# Design review: a minibinder against an Actinomadura histidine kinase

Target, an Actinomadura histidine kinase or possibly one domain of it: MTQDQALQEQHPPREQALPEQVAREQEAPREQAPREQEGAPGRVRGILTALDTLADQAEITMKTLRGGLDDLPLSGVVDALELLMHNVEVLHQMVSAVNERAAQIREREVTERPAGAALETMDSALVTLGYGQETAMSIHRLLSLGRRELVLVDEGEV

Starting binder, a helical protein of 73 residues: MNEEFARELEELMEELEDAFDVFMETRTRADFEEYVRAKDEFFDLLEDNFEDYRAYSRSDGGEALFRLFFRVL

Predicted complex (target, then binder):
Amino acid sequence: MTQDQALQEQHPPREQALPEQVAREQEAPREQAPREQEGAPGRVRGILTALDTLADQAEITMKTLRGGLDDLPLSGVVDALELLMHNVEVLHQMVSAVNERAAQIREREVTERPAGAALETMDSALVTLGYGQETAMSIHRLLSLGRRELVLVDEGEV
Amino acid sequence: MNEEFARELEELMEELEDAFDVFMETRTRADFEEYVRAKDEFFDLLEDNFEDYRAYSRSDGGEALFRLFFRVL
Repeated sequence: MTQDQALQEQHPPREQALPEQVAREQEAPREQAPREQEGAPGRVRGILTALDTLADQAEITMKTLRGGLDDLPLSGVVDALELLMHNVEVLHQMVSAVNERAAQIREREVTERPAGAALETMDSALVTLGYGQETAMSIHRLLSLGRRELVLVDEGEV
Repeated sequence: MNEEFARELEELMEELEDAFDVFMETRTRADFEEYVRAKDEFFDLLEDNFEDYRAYSRSDGGEALFRLFFRVL
């Protein structure tokens, strides 16, 4: 590719031969808006949109749950708790990933600036975020213990 | 009541509460990690000994256990 690609905009049905690869100054005004949207800024927007969509779906789910709550038997409560535990686990994983990225950014700041109020504020924030992450794990573990007790009731063990 | 379980649980409850108090005072990464370690051991004991946990929760010790849940989790 080197060839070319540039010329490159006319991708034929078979697309891609000959050319010389290197210098694709062929073309073409390169910075099309769609192309910039697919780069790093587009990937960030994609992440934020996905998280926003998740929140919208959670609101819809809450309305469905509230609307059918009176019909939910004990076995349904047990099943719902298992599904909620899975949702908490995924939430924990998402929080952990975002917190890990924050920690990576903090490590970069150490190499680019000396200690100071900004780095101290980042350190404080990372501790607080870590506690929030662990609180999600505590929720999961408590739901698990409570669900196990309800299973005993549902199965007639008690 | 499984008295060996009760003794182990009460030791882990004390360790967890102490680790939480230290973390809340210092707010350091090292003390946070100790809190997490203590919490994991505490829950592992409950999960691995579920029937003993149920018995303990209904005993005289159960009130302290549930107050701990509220206080440090």

The site is a helical stretch of the target. Val127, Gly130 and Tyr131 lie at one end, polar Glu134, Ser138 and Arg141 in the middle, and Leu142, Leu145, Arg148, Glu149 and Leu152 beyond. Residues cited with numbers above 120 are the target's, and the rest are the binder's. Every structure and binding outcome here is a computational prediction, not a measurement.

## Phe32Leu

Phe32, in binder helix 2, rests against target Gly130, Tyr131 and Glu134. With leucine, predicted binding increases, and this mutant becomes the current lead. Leu32 keeps Gly130 and Tyr131 but leaves Glu134, which also no longer sits close to binder Asp40. Less repulsion between these acids may explain the gain.

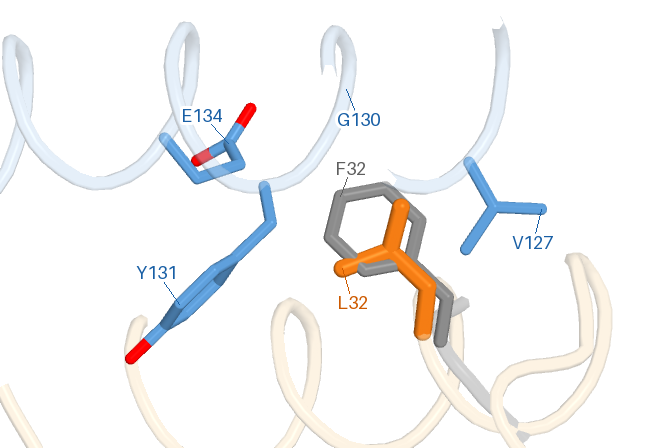
Phe32Leu, with the old side chain gray, the new one orange, and target Val127, Gly130, Tyr131 and Glu134 blue. Only one of the repeated predictions is pictured each time, with dashes for its possible hydrogen bonds; the description keeps to bonds found in a majority of the models.

## Arg29Trp/Leu32Ile

In helix 2, Arg29 grazes target Val127, while Leu32 covers Gly130 and Tyr131. The modelled effect is unfavorable for binding, and the pair is dropped. Trp29 lies against Leu126 and Val127, and Ile32 keeps leucine's partners, so the contacts do not explain the loss.

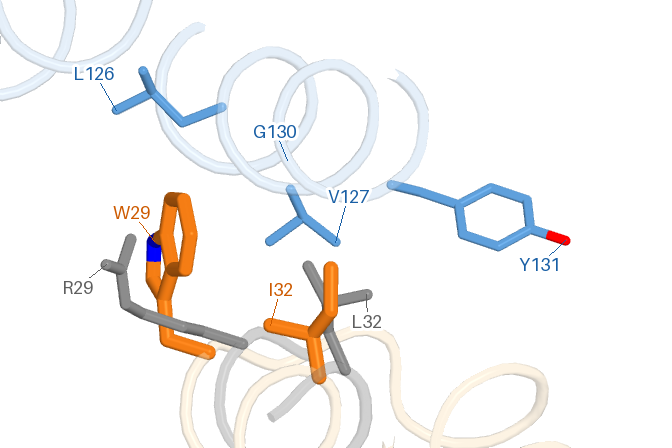
Arg29Trp/Leu32Ile beside target Leu126, Val127, Gly130 and Tyr131.

## Asp44Glu/Arg54Asn

Asp44 in helix 2 forms a salt bridge with target Arg141, and Arg54 in helix 3 lies along Glu149 and Leu152. When these changes are modelled, the complex is destabilized, so the current lead stands. Both new side chains only brush those partners, which probably outweighs a new hydrogen bond from binder Tyr53 to Glu149.

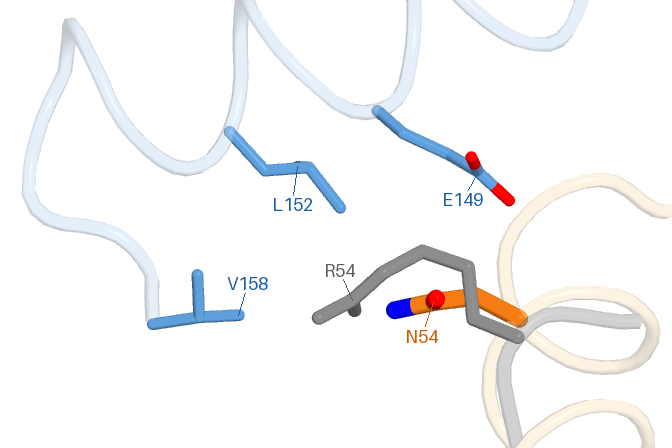
Arg54Asn beside target Glu149, Leu152 and Val158.

## Phe43Ile/Asp44Gln

Phe43 in helix 2 nestles against target Arg141, Leu142 and Leu145, next to the Asp44 salt bridge. Were the binder to take on both changes, a large loss of binding would be expected, and neither is kept. Ile43 reaches only Arg141, which Gln44 hardly meets. Lost hydrophobic packing and lost charge pairing may both contribute.

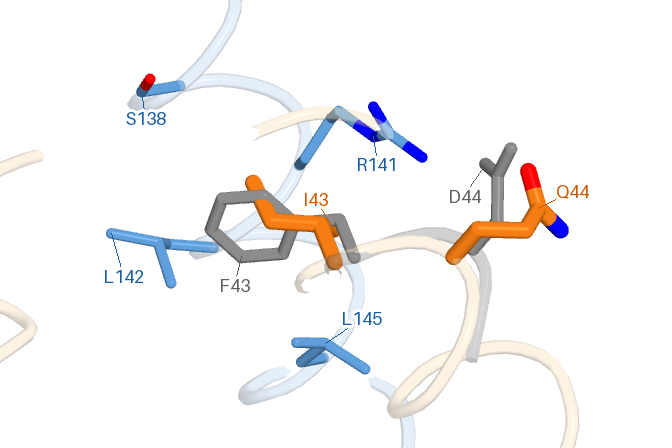
Phe43Ile/Asp44Gln with target Arg141, Leu142 and Leu145.

## Met24Gln/Val36Ala

Met24 in helix 1 has no lasting target contact, and Val36 in helix 2 touches Glu134. With both changes made, recognition of the target is predicted to improve, and the mutant becomes the current lead. Gln24 stays off the interface, Ala36 still meets Glu134, and binder Phe20 gains contact with Tyr131. Alanine may let the helices settle closer, though neither change is tested alone.

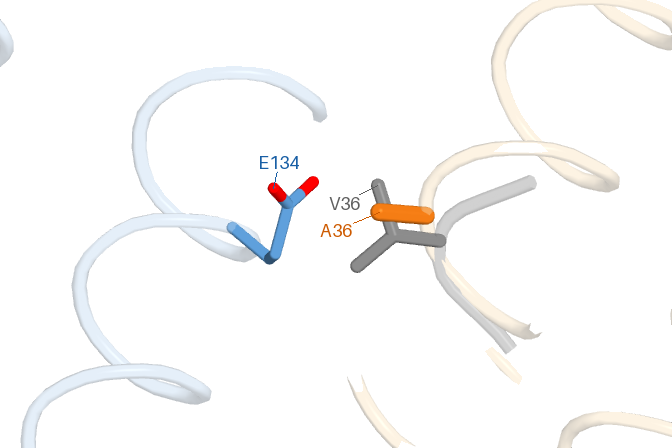
Val36Ala beside target Glu134.

## Tyr35Trp/Phe69Leu/Val72Tyr

Tyr35 in helix 2 leans on target Tyr131. In helix 4, Phe69 meets Leu142 and Val72 has no regular partner. The computed outcome is a loss of engagement, and the mutant is set aside. Trp35 adds contact with Glu134 and Tyr72 finds no partner, while Leu69 only skims Leu142 and binder Leu73 loses its packing there. Uncovering Leu142 is one plausible cost.

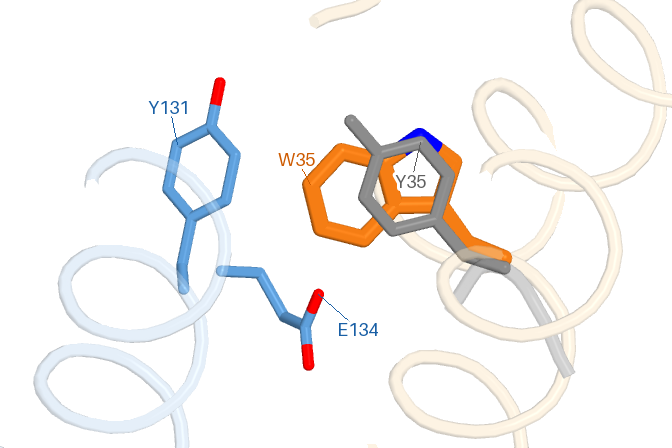
Tyr35Trp with target Tyr131 and Glu134.

## Glu47Lys/Phe50Gly

Glu47 in helix 2 pairs with target Arg141 and makes a backbone hydrogen bond with Arg148. Phe50 in helix 3 spans Leu145, Arg148 and Glu149. Predicted binding decreases sharply, and the current lead stays. Lys47 merely grazes Arg148, and Gly50 holds nothing. Binder Arg54 gains Glu149, but Asp44 loses its salt bridge and Tyr53 leaves Leu145. Charge reversal near arginines and replacing a ring with helix-weakening glycine are both likely liabilities.

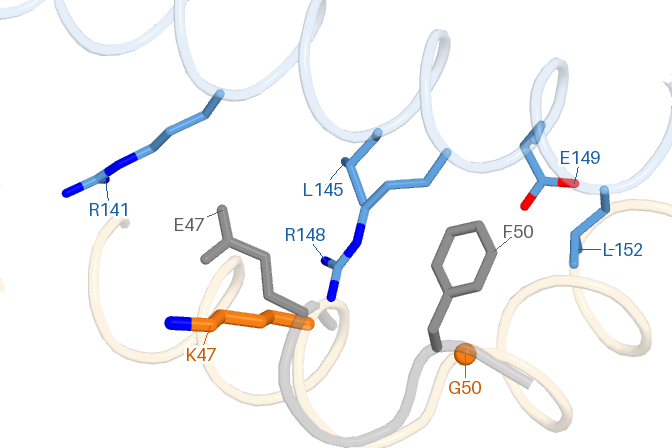
Glu47Lys/Phe50Gly with target Arg141, Leu145, Arg148 and Glu149.

## Ala36Arg/Tyr53Lys

Ala36 sits against target Glu134, and Tyr53 in helix 3 against Leu145. The predicted effect is strongly unfavorable for binding, and both changes are dropped. The mutant cannot be placed reliably on the target, so its contacts are unknown. Arginine may crowd a tight spot, and lysine may suit the leucine surface poorly.

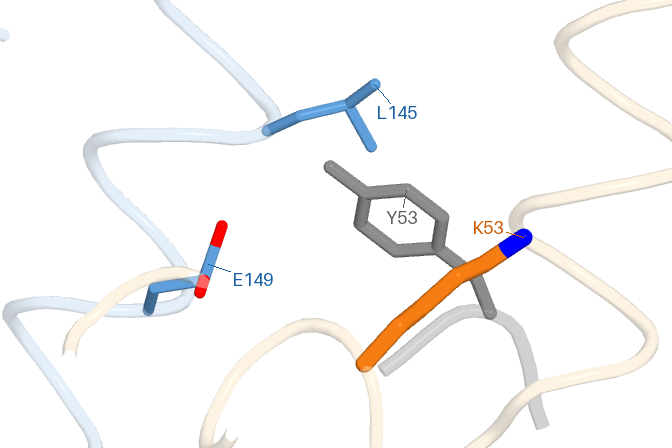
Tyr53Lys near target Leu145 and Glu149, with the mutant laid onto the current lead's pose.

## Tyr35Trp

Tyr35, which rests on target Tyr131, now changes alone. In the model the complex is destabilized, so tyrosine stays. Trp35 keeps Tyr131 and adds Glu134, leaving the loss unexplained by contacts. The larger ring may fit less comfortably, and it may also have contributed to the earlier triple mutant's result.

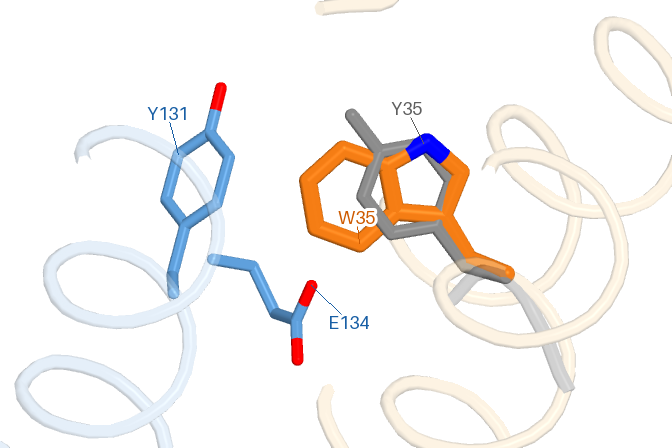
Tyr35Trp beside target Tyr131 and Glu134.

## Phe43Asn

Phe43 lies across target Arg141, Leu142 and Leu145. Asparagine here would bring a large predicted loss of binding and is not adopted. Asn43 retains only Arg141, while binder Phe20 leaves Tyr131 and Leu73 leaves Leu142. Since isoleucine also misses both leucines, the position appears to need a ring's reach as well as hydrophobicity.

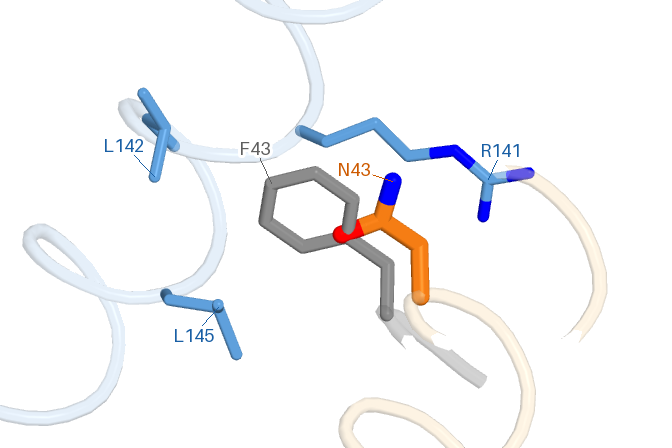
Phe43Asn with target Arg141, Leu142 and Leu145.

## Ala36Val/Lys39Ala/Leu73Val

Ala36 touches target Glu134, and terminal Leu73 meets Leu142. Lys39 in helix 2 forms a salt bridge with Glu134 and hydrogen bonds to its backbone and to Ser138. Should these changes be made, recognition is expected to deteriorate greatly, so none is kept. Val36 still meets Glu134, but Ala39 and Val73 make only glancing contact. Binder Tyr35 and Glu47 gain packing, while Asp40 again approaches Glu134. Losing lysine's polar network is a likely cost, though it is not isolated.

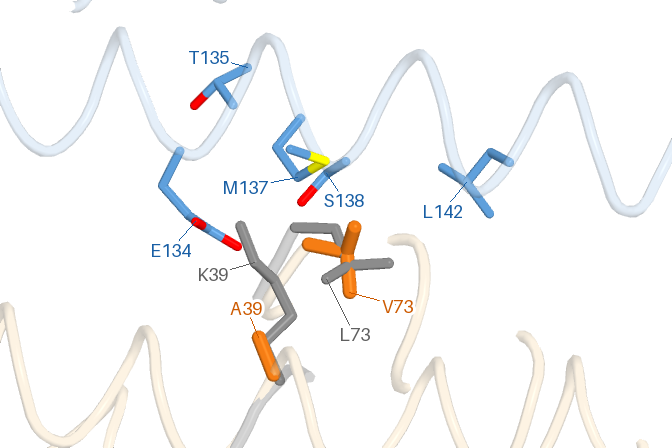
Lys39Ala/Leu73Val with target Glu134, Ser138 and Leu142.

## Glu47Leu/Arg54His/Leu73Met

Glu47 engages target Arg141 and Arg148, Arg54 touches Leu152, and Leu73 touches Leu142. The predicted outcome is weaker engagement, and the current lead holds. Leu47 keeps the backbone bond and lies against Arg141, Ser144 and Leu145. His54 retains Leu152, and binder Tyr53 hydrogen bonds to Glu149, but Met73 leaves Leu142. The additions apparently cannot replace that contact and the Glu47 salt bridge.

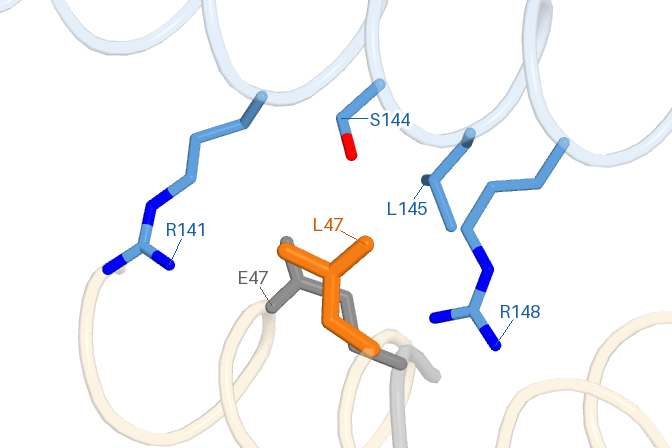
Glu47Leu with target Arg141, Ser144, Leu145 and Arg148.

## Ala36Ile/Phe43Tyr/Asp44Asn

Ala36 meets target Glu134, Phe43 covers Arg141, Leu142 and Leu145, and Asp44 pairs with Arg141. Computed binding decreases, and the mutant is discarded. Ile36 and Tyr43 keep the same partners, while Asn44 trades the salt bridge for a hydrogen bond. Binder Lys39 loses its bond to the Glu134 backbone, Asp40 nears Glu134, and Leu73 leaves Leu142, suggesting that added bulk shifts the fit.

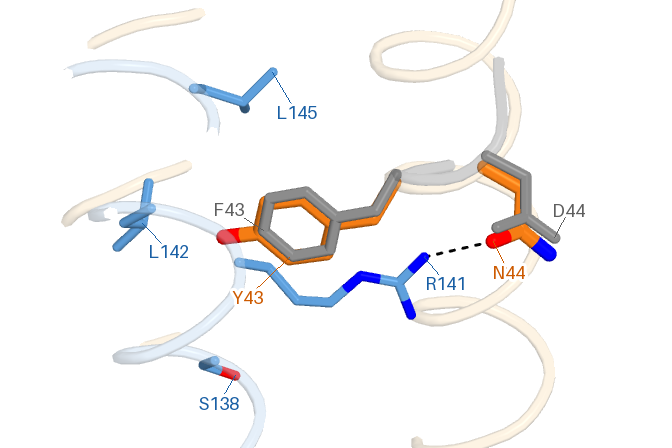
Phe43Tyr/Asp44Asn with target Arg141, Leu142 and Leu145.

## Tyr35Trp/Asp40Glu/Glu47Tyr

Along helix 2, Tyr35 touches target Tyr131, while Asp40 and Glu47 form salt bridges with Arg141. The modelled effect is very unfavorable for binding, and the current lead remains. Trp35 adds Glu134 and Tyr47 lies on Arg141 and Leu145, but Glu40 scarcely reaches Arg141. Binder Asp44 also loses its bridge, Lys39 nears Arg141, and Phe20 and Leu32 leave Tyr131. Depriving Arg141 of its acidic partners probably compounds the cost of tryptophan.

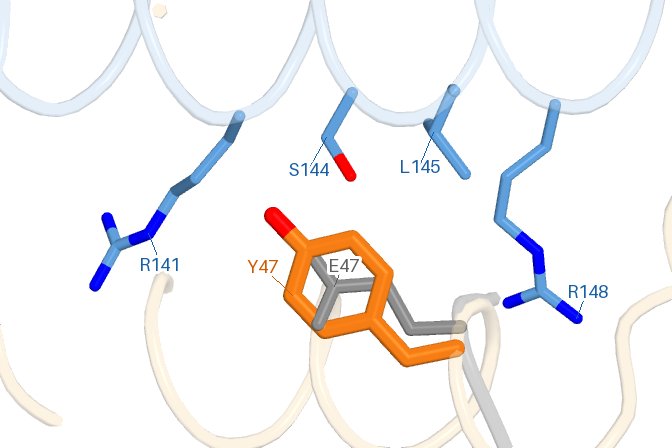
Glu47Tyr with target Arg141, Ser144, Leu145 and Arg148.

## Tyr35Ile/Asp44His

Tyr35 contacts target Tyr131, and Asp44 pairs with Arg141. Modelling the changes gives a less stable complex, so neither is carried forward. Both replacements only brush their partners. Binder Phe43 gains Ser138 and Val72 makes a backbone hydrogen bond with Tyr131, but Lys39 loses its bonds to Glu134 and Phe69 leaves Leu142. The binder seems to settle differently without the ring and the acid.

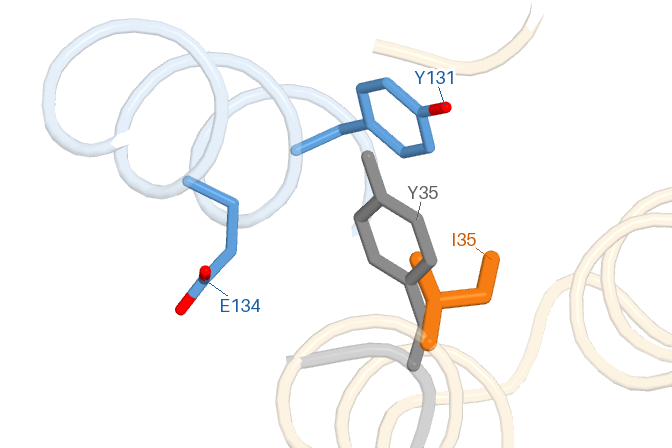
Tyr35Ile beside target Tyr131 and Glu134.

## Arg27Phe/Arg29Gln/Asp40Asn

Arg27, in the loop before helix 2, and Arg29 both graze target Val127, while Asp40 pairs with Arg141. Were the binder to adopt all three changes, predicted binding would improve, so this mutant becomes the current lead. Phe27 settles onto Val127 and Thr128, Gln29 skims Leu126 and Val127, and Asn40 holds Arg141 by a hydrogen bond. The new nonpolar packing plausibly helps, but the contributions cannot be separated.

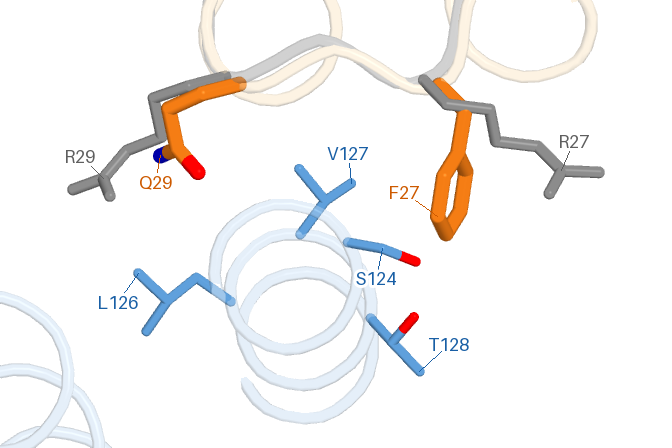
Arg27Phe/Arg29Gln with target Ser124, Leu126, Val127 and Thr128.

## Met24Gln/Arg27Phe/Arg29Gln/Phe32Leu/Val36Ala/Asp40Asn

The best design overall combines these changes. Its interface is modelled with confidence, and its predicted binding is far better than the starting binder's.

Final sequence: MNEEFARELEELMEELEDAFDVFQETFTQADLEEYARAKNEFFDLLEDNFEDYRAYSRSDGGEALFRLFFRVL

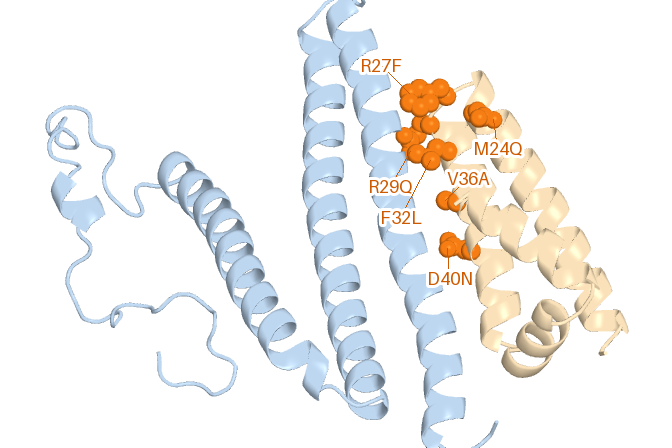
The final complex, with the target pale blue, the binder pale orange, and side chains that differ from the start as orange spheres.

## What this target wants

The predictions favor hydrophobic cover for target Leu142 and Leu145. Phenylalanine at binder position 43 has the clearest support, with Leu46, Phe50, Tyr53, Phe69 and Leu73 completing the patch. Around target Val127 and Tyr131, the best design uses Phe23, Phe27, Leu32 and Tyr35. Single changes favor leucine over phenylalanine at 32, and tyrosine over tryptophan at 35.

In the polar middle, combined changes point to a small residue at 36, lysine at 39 for target Glu134 and Ser138, and Asp44 and Glu47 for Arg141. Position 40 can accommodate neutral asparagine.

The predictions argue against shrinking the rings that cover the target's leucines, adding bulk at 36, or trading the salt bridges at 39, 44 and 47 for packing. Extra contact alone does not reliably improve predicted binding.